User: The target is a thioredoxin family protein from Leptospirillum.

Target sequence: MTGVRKFWPYLAGGALFLGVLSYLILTYRFAPVKVGMTAPDFSLKTVDGSPVHLSDYRGKVVMLNFWATWCKPCKQEMPSMEIMYEGMKQKVGDKFALIAVNENNMFYASKVAPFLKSHNIHFLIPLDPFSKLDHLYKITGVPETFIIDQNGVVAQHVIGPRNWIVRQNLEEVLSLLDKGPKTPKDYLAIKAKEADSGY

Starting minibinder sequence: MELNEKGLEEGLKYFGGNKEMEEFARRLFKKAKRAKKRRKEGKEAHLLLSEKELKIFRKLAKDASEEQVINLMEFIYQLMQRVKE

A model of the two together, with the target as the first chain:
Amino acid sequence: MTGVRKFWPYLAGGALFLGVLSYLILTYRFAPVKVGMTAPDFSLKTVDGSPVHLSDYRGKVVMLNFWATWCKPCKQEMPSMEIMYEGMKQKVGDKFALIAVNENNMFYASKVAPFLKSHNIHFLIPLDPFSKLDHLYKITGVPETFIIDQNGVVAQHVIGPRNWIVRQNLEEVLSLLDKGPKTPKDYLAIKAKEADSGY
Amino acid sequence: MELNEKGLEEGLKYFGGNKEMEEFARRLFKKAKRAKKRRKEGKEAHLLLSEKELKIFRKLAKDASEEQVINLMEFIYQLMQRVKE
């Protein structure tokens, strides 16, 4: 005790510094992906083994969705996602991409291909059987969707299912396609208005 | 919109006289009525477009204006909601 008393100011300062440093590291490394942030890049593969890298989609508006075959609300929104995908493909072509990351773990990954066929799904389905993106994006549950602008910046973040063929639910996507990318401040202002609308 | 002939005719007005869209909308309307009947019978049913119907939708979307495509998507949304009710 006497030796510790002599160095107490340095021990207290060191503990505070380590505590602050640990807090900063944890909050920075494990913070959820938020509106206005650059979406983290990733590398995944589809059922057919084709590679998918988010960085290949710069210049496009990207709808990044997270789902699983066991997720009932995911299944409820997917028919509207397919219709919206088909419409976007015909009207804006390569300016829009829909990437629906499957979060089935490796024990249930074999259920994905039959599900896509039985539900007539034609958009891109990379597999995440080891939950790499769940950890990277800090997904709180499925379904979860990020709208990512042409510069890779998160424009909108949606928790829970939506009907994606309703004009109101497509406003941000359509605005980005028509007017191009916005600033993080613009996206945050839009997010604040949406929170007031009860979504 | 109601799942009856009056509701259908009101919805069709938004396709600008596009006969191919009207015919497709009528097909989906019949499909929605069948799905609604199945739900009333206690069966699990929802409006899901078949591969044939998605192919028709792609063709219509390619040739139509953006406004017509949006109106067709709104029509499909209304059908989905009525099936759930």
């Amino acid at each position: 005790m006497t030796g510790v008393r002599k160095f107490w100011p340095y021990l207290a300062g060191g503990a505070l510094f380590l505590g602050v440093l640990s807090y900063l590291i944890l909050t920075y490394r494990f913070a959820p992906v938020k509106v206005g942030m650059t979406a983290p890049d990733f590398s995944l593969k589809t059922v057919d083994g084709s590679p998918v890298h988010l960085s290949d989609y710069r210049g496009k508006v990207v709808m990044l969705n997270f789902w699983a075959t066991w997720c009932k609300p995911c299944k409820q929104e997917m028919p509207s996602m397919e219709i919206m995908y088909e419409g976007m493909k015909q009207k804006v072509g390569d300016k829009f991409a829909l990437i629906a990351v499957n979060e089935n773990n490796m024990f249930y990954a074999s259920k994905v291909a039959p599900f896509l066929k039985s539900h007539n799904i034609h958009f891109l389905i990379p597999l995440d059987p080891f939950s790499k993106l769940d950890h990277l994006y800090k997904i709180t549950g499925v379904p979860e969707t990020f709208i990512i602008d042409q510069n890779g910046v998160v424009a909108q973040h949606v928790i829970g299912p939506r009907n994606w063929i309703v004009r109101q639910n497509l406003e941000e996507v359509l605005s980005l396609l028509d007017k191009g990318p916005k600033t993080p401040k613009d996206y945050l202002a839009i997010k604040a208005k949406e929170a007031d609308s009860g979504y | 919109m109601e799942l009856n002939e009056k509701g259908l005719e009101e919805g069709l007005k938004y396709f600008g006289g596009n006969k191919e869209m009207e015919e497709f909308a009528r097909r989906l309307f019949k499909k929605a009525k069948r799905a609604k009947k199945r739900r009333k019978e206690g069966k699990e049913a929802h409006l899901l477009l078949s591969e044939k119907e998605l192919k028709i939708f792609r063709k219509l979307a390619k040739d139509a204006s953006e406004e017509q495509v949006i109106n067709l998507m709104e029509f499909i949304y209304q059908l989905m909601q009525r099936v759930k009710e």

Reply: All structures and outcomes here come from computer prediction, with no experiment to confirm them.

User: In the binder's fourth helix, Tyr77 rests against the target's Asn163, Ile165 and Val166. What does Tyr77Leu do?

Reply: The variant scores far below the starting design. The model cannot place it reliably on the target, so its contacts are unknown. Leucine's forked side chain may fit poorly against this target loop.

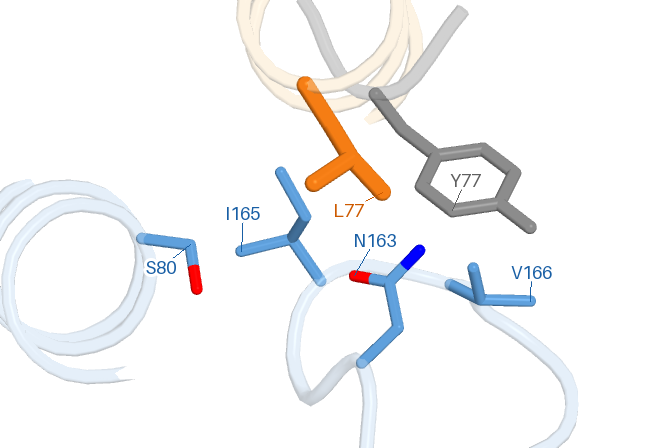
Tyr77Leu beside target Asn163, Ile165 and Val166, with the old side chain in gray, the new one in orange and target residues in blue. Dashes in these pictures mark polar contacts in a single prediction; the discussion ignores those that don't recur across predictions.

User: One turn along, binder Met80 leans on target Ile165. How does Met80Ala fare?

Reply: Predicted binding is reduced, and no dependable pose emerges. Alanine is probably too short to reach the target from here.

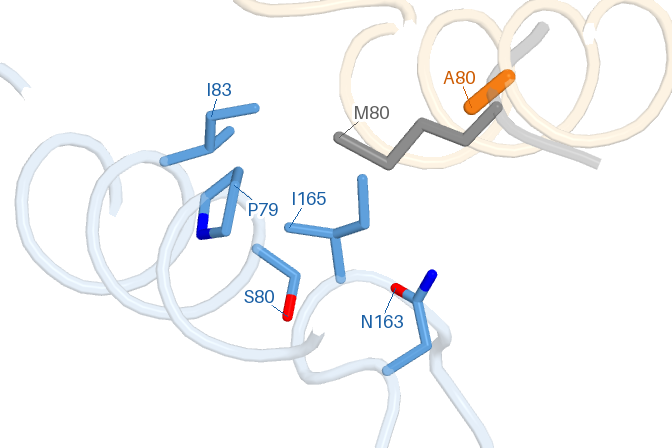
Met80Ala with target Pro79, Ile83, Asn163 and Ile165.

User: Ala61, in the binder's third helix, touches target Gln90 and makes a backbone hydrogen bond to target Lys91. What about Ala61Gln?

Reply: It is much less likely to bind, by the model, which leaves its placement uncertain. The helices may approach too closely here to admit a long side chain.

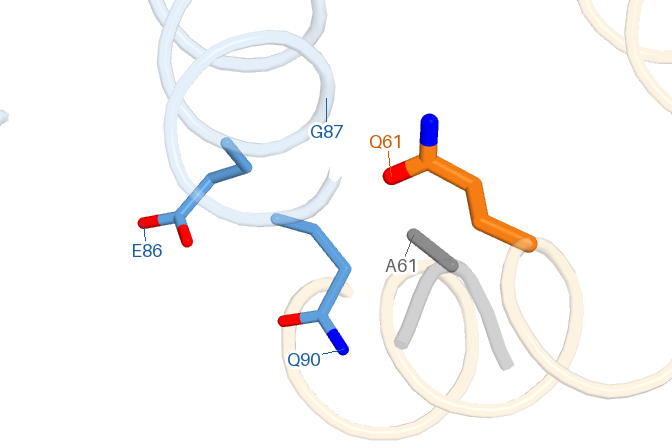
Ala61Gln near target Glu86, Gly87 and Gln90.

User: Binder Ile76, in the fourth helix, sits against target Ile83 and Ile165. What happens with Ile76Leu?

Reply: This variant is predicted to bind more weakly, with no trustworthy pose. Leucine is as large and greasy as isoleucine but branches farther out, so shape likely matters.

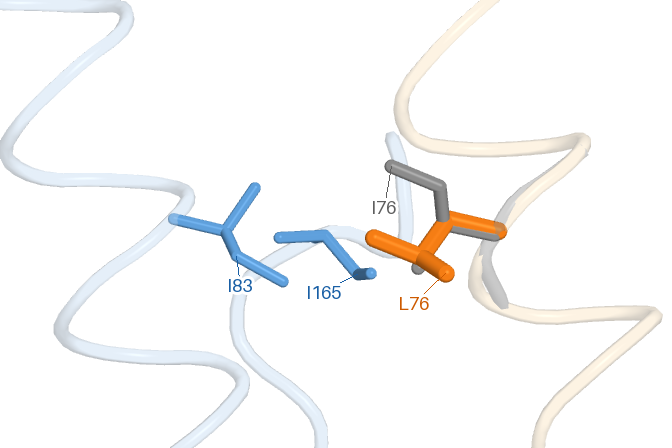
Ile76Leu with target Ile83 and Ile165.

User: And Ile76Phe, facing those same target isoleucines?

Reply: That swap is predicted to be very harmful, and the binding arrangement is again unresolved. The ring may crowd a spot suited to isoleucine. Being hydrophobic does not seem to be enough.

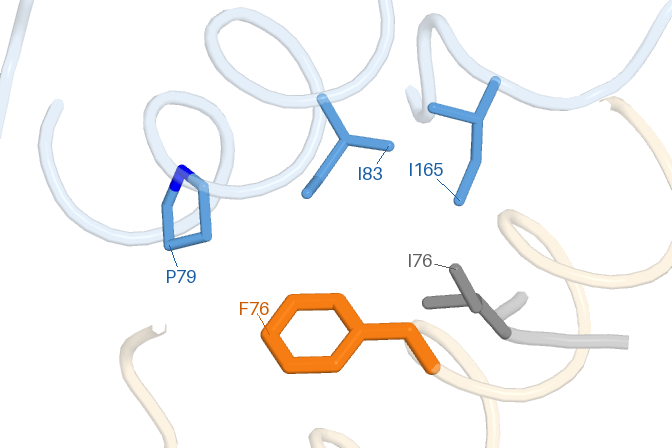
Ile76Phe with target Pro79, Ile83 and Ile165.

User: Arg58, in the binder's third helix, lies against target Glu86 and forms a salt bridge with it. What does Arg58Asn do?

Reply: Predicted binding is sharply reduced, and the model settles on no clear complex. Short, neutral asparagine cannot form that salt bridge, which plausibly explains the drop.

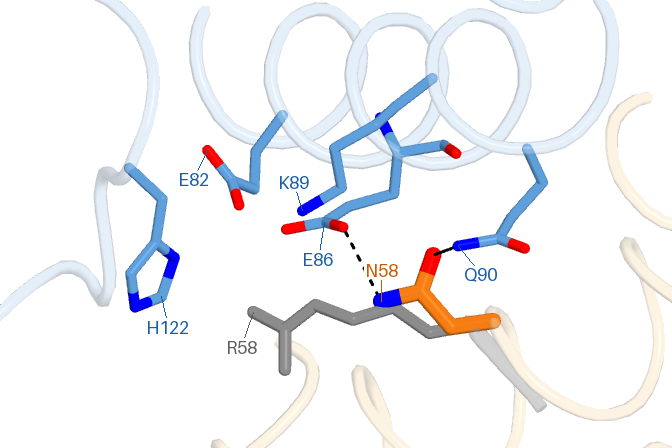
Arg58Asn near target Glu82, Glu86 and Gln90.

User: His46, in a binder loop, has no consistent contact with the target. How does His46Gln fare?

Reply: It scores above the starting design and becomes the running best. Gln46 only grazes target Pro79, while binder Glu74 loses its hydrogen bond to the backbone of target Arg167. These contacts do not explain the gain.

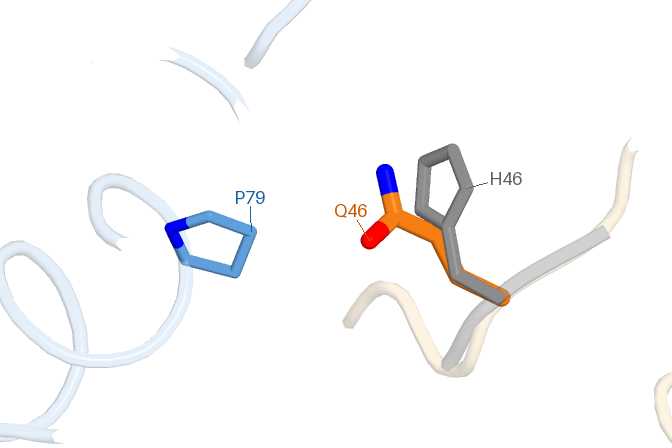
His46Gln beside target Pro79.

User: Glu51, in the binder's third helix, hydrogen-bonds to target His122. What about Glu51Leu?

Reply: The variant falls far below the running best and cannot be positioned with confidence. Leucine has no polar group to offer the histidine, so the lost bond is a likely cause.

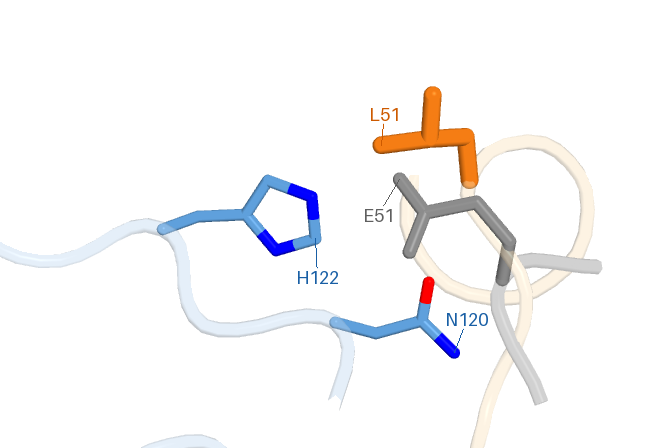
Glu51Leu with target Asn120 and His122.

User: In the same helix, binder Leu54 presses against target Glu82. What happens with Leu54Arg?

Reply: It is predicted to bind far more weakly, and its contacts are uncertain. Although arginine could in principle pair with glutamate, this spot may need leucine's compact, nonpolar shape.

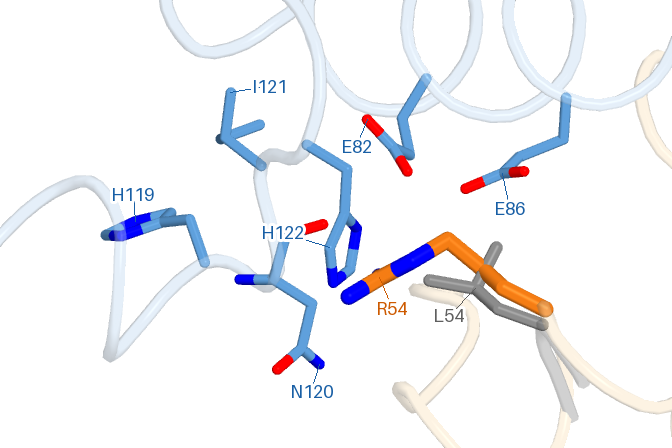
Leu54Arg, overlaid on the earlier design's pose, near target Glu82, Glu86 and His122.

User: Glu74, in the binder's fourth helix, now just brushes target Ile165, Val166 and Arg167. What does Glu74Asp do?

Reply: Predicted binding is improved, so the swap joins His46Gln in the running best. Asp74 makes only faint contact with target Ile165. The shorter acid may sit more easily beside the target loop, though no new bond accounts for the result.

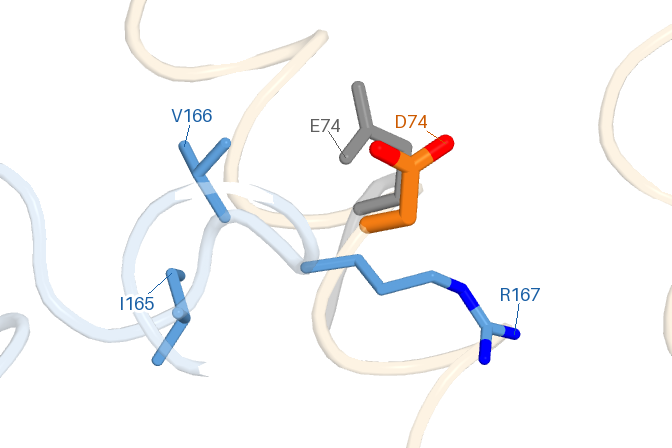
Glu74Asp with target Ile165, Val166 and Arg167.

User: Binder Met80 still rests on target Ile165. How does Met80Gln fare?

Reply: The swap is predicted to be harmless, scoring about level with the running best, which keeps methionine. Gln80 trades the packing for a hydrogen bond to target Asn163. Taken with the alanine variant, this suggests that reach matters more here than greasiness.

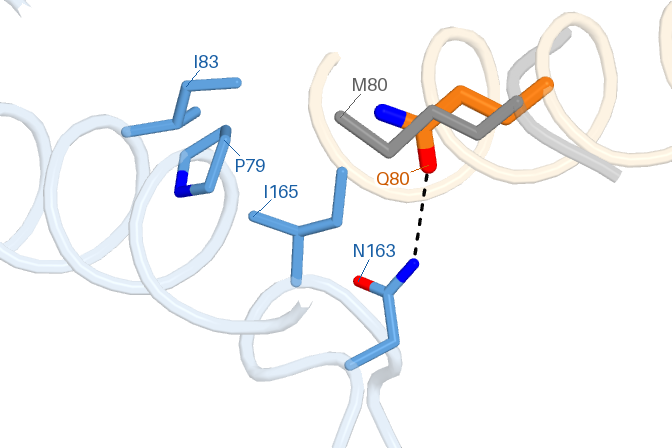
Met80Gln with target Pro79, Ile83, Asn163 and Ile165.

User: Arg38, in the binder's second helix, makes no lasting contact with the target. What about Arg38Glu?

Reply: This variant is more likely to bind, by the model, and becomes the running best. Glu38 has no stable contact either, but elsewhere binder Leu48 gains packing with target His119, binder Arg58 with target Gln90, and binder Met80 with target Pro79. The effect is presumably indirect, perhaps through the binder's charge balance or the set of its helices.

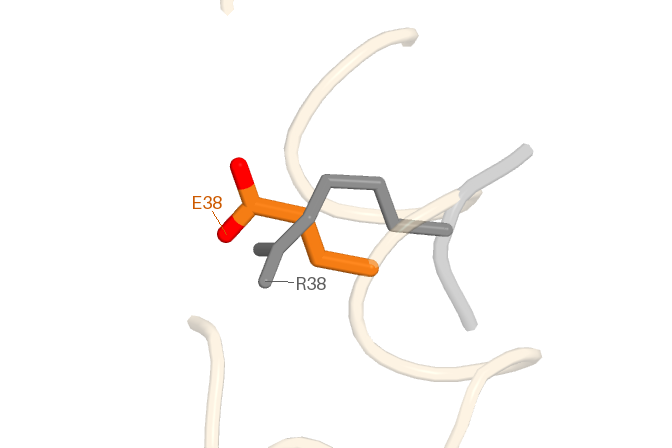
Arg38Glu, with no target residue near enough to be drawn.

User: Met73, in the binder's fourth helix, nestles against target Ile83 and Ile165. What happens with Met73His?

Reply: It scores far below the running best, with no reliable pose. A rigid, polar ring probably cannot mold itself to these isoleucines as flexible methionine does.

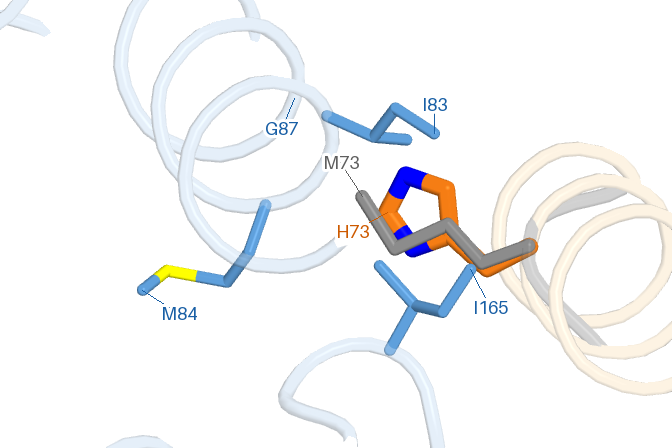
Met73His, overlaid on the earlier design's pose, near target Ile83, Met84, Gly87 and Ile165.

User: Leu48, in a binder loop, touches target Pro79 and His119. What does Leu48Glu do?

Reply: Predicted binding is essentially unchanged, and leucine stays. Glu48 still lies against target Pro79 and now hydrogen-bonds to target His119. Its carbon stem seems to supply the packing while its tip finds a polar partner.

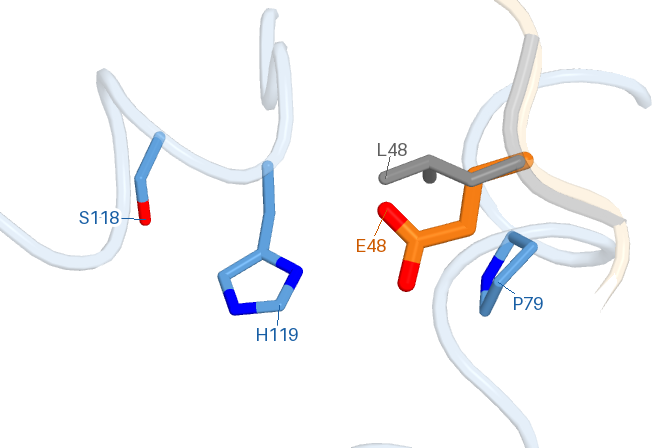
Leu48Glu with target Pro79, Ser118 and His119.

User: Phe57, in the binder's third helix, covers target Ile83, Glu86 and Gly87. How does Phe57Arg fare?

Reply: It is far less likely to bind, by the model, and its position on the target is unclear. Glycine's lack of a side chain leaves room for a ring to lie against the target helix. Arginine probably loses that fit and puts a charge beside nonpolar Ile83.

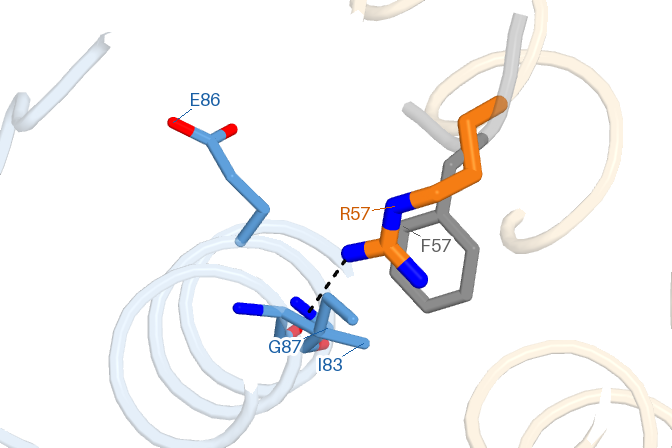
Phe57Arg with target Ile83, Glu86 and Gly87.

User: Binder Tyr77 still lies against target Asn163, Ile165 and Val166. What about Tyr77Gly?

Reply: The variant is predicted to bind more tightly and becomes the running best. Gly77 makes a backbone hydrogen bond to target Asn163, and the backbone of binder Asp74 bonds to that of target Ile165. Binder Asn71 gains a hydrogen bond to target Arg167, while binder Ile70 shifts from that arginine to target Leu174. The contacts of binder Leu48 with target His119 and binder Arg58 with target Gln90 disappear.

Removing the side chain may let the helix approach the target loop closely enough for backbone bonding. Leucine would give up the ring's packing without freeing that space, although that swap was made in the starting design.

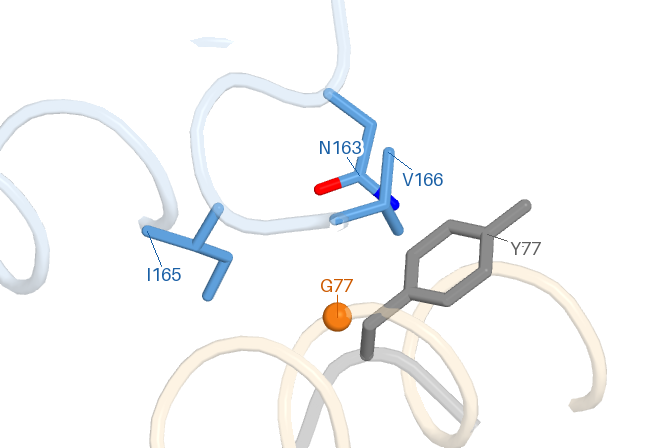
Tyr77Gly with target Asn163, Ile165 and Val166.

User: Which design is best overall?

Reply: The one carrying Arg38Glu/His46Gln/Glu74Asp/Tyr77Gly. It scores far above the start, and its interface is predicted with confidence.

Final sequence: MELNEKGLEEGLKYFGGNKEMEEFARRLFKKAKRAKKERKEGKEAQLLLSEKELKIFRKLAKDASEEQVINLMDFIGQLMQRVKE

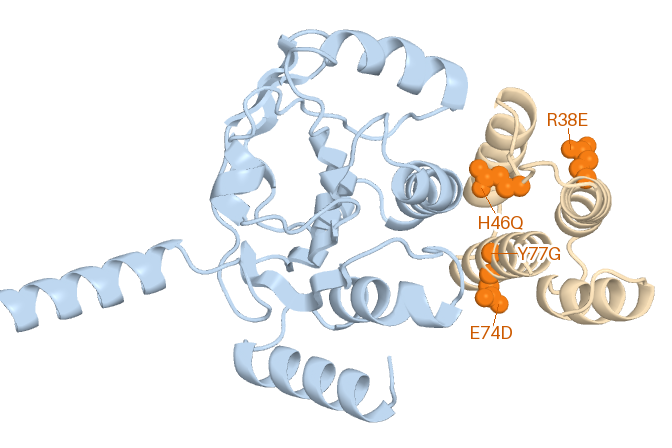
The whole final complex, with the target in pale blue, the binder in pale orange and side chains that differ from the start as orange spheres.

User: What does this target want from a binder?

Reply: The predictions favor a well-fitted nonpolar core over target Ile83 and Ile165, built from the binder's aromatic Phe57, flexible Met73 and branched Ile76. Beside it, they favor compact Leu54 against target Glu82 and small Ala61 by target Gln90. They also favor binder Arg58 paired with target Glu86, and binder Glu51 bonded to target His122.

Along the target's Asn163 to Arg167 stretch, the model prefers the binder's short Asp74 and Gly77, which appear to allow backbone bonding. Binder position 80 seems to need reach, from methionine or glutamine, and position 48 accepts leucine or glutamate. Gln46 and Glu38 are predicted to help despite little or no direct contact.

The predictions argue against charged or polar replacements at binder positions 54, 57 and 73, extra bulk at 61, a reshaped side chain at 76, leucine at 77, alanine at 80, and giving up the polar pairings at 51 and 58.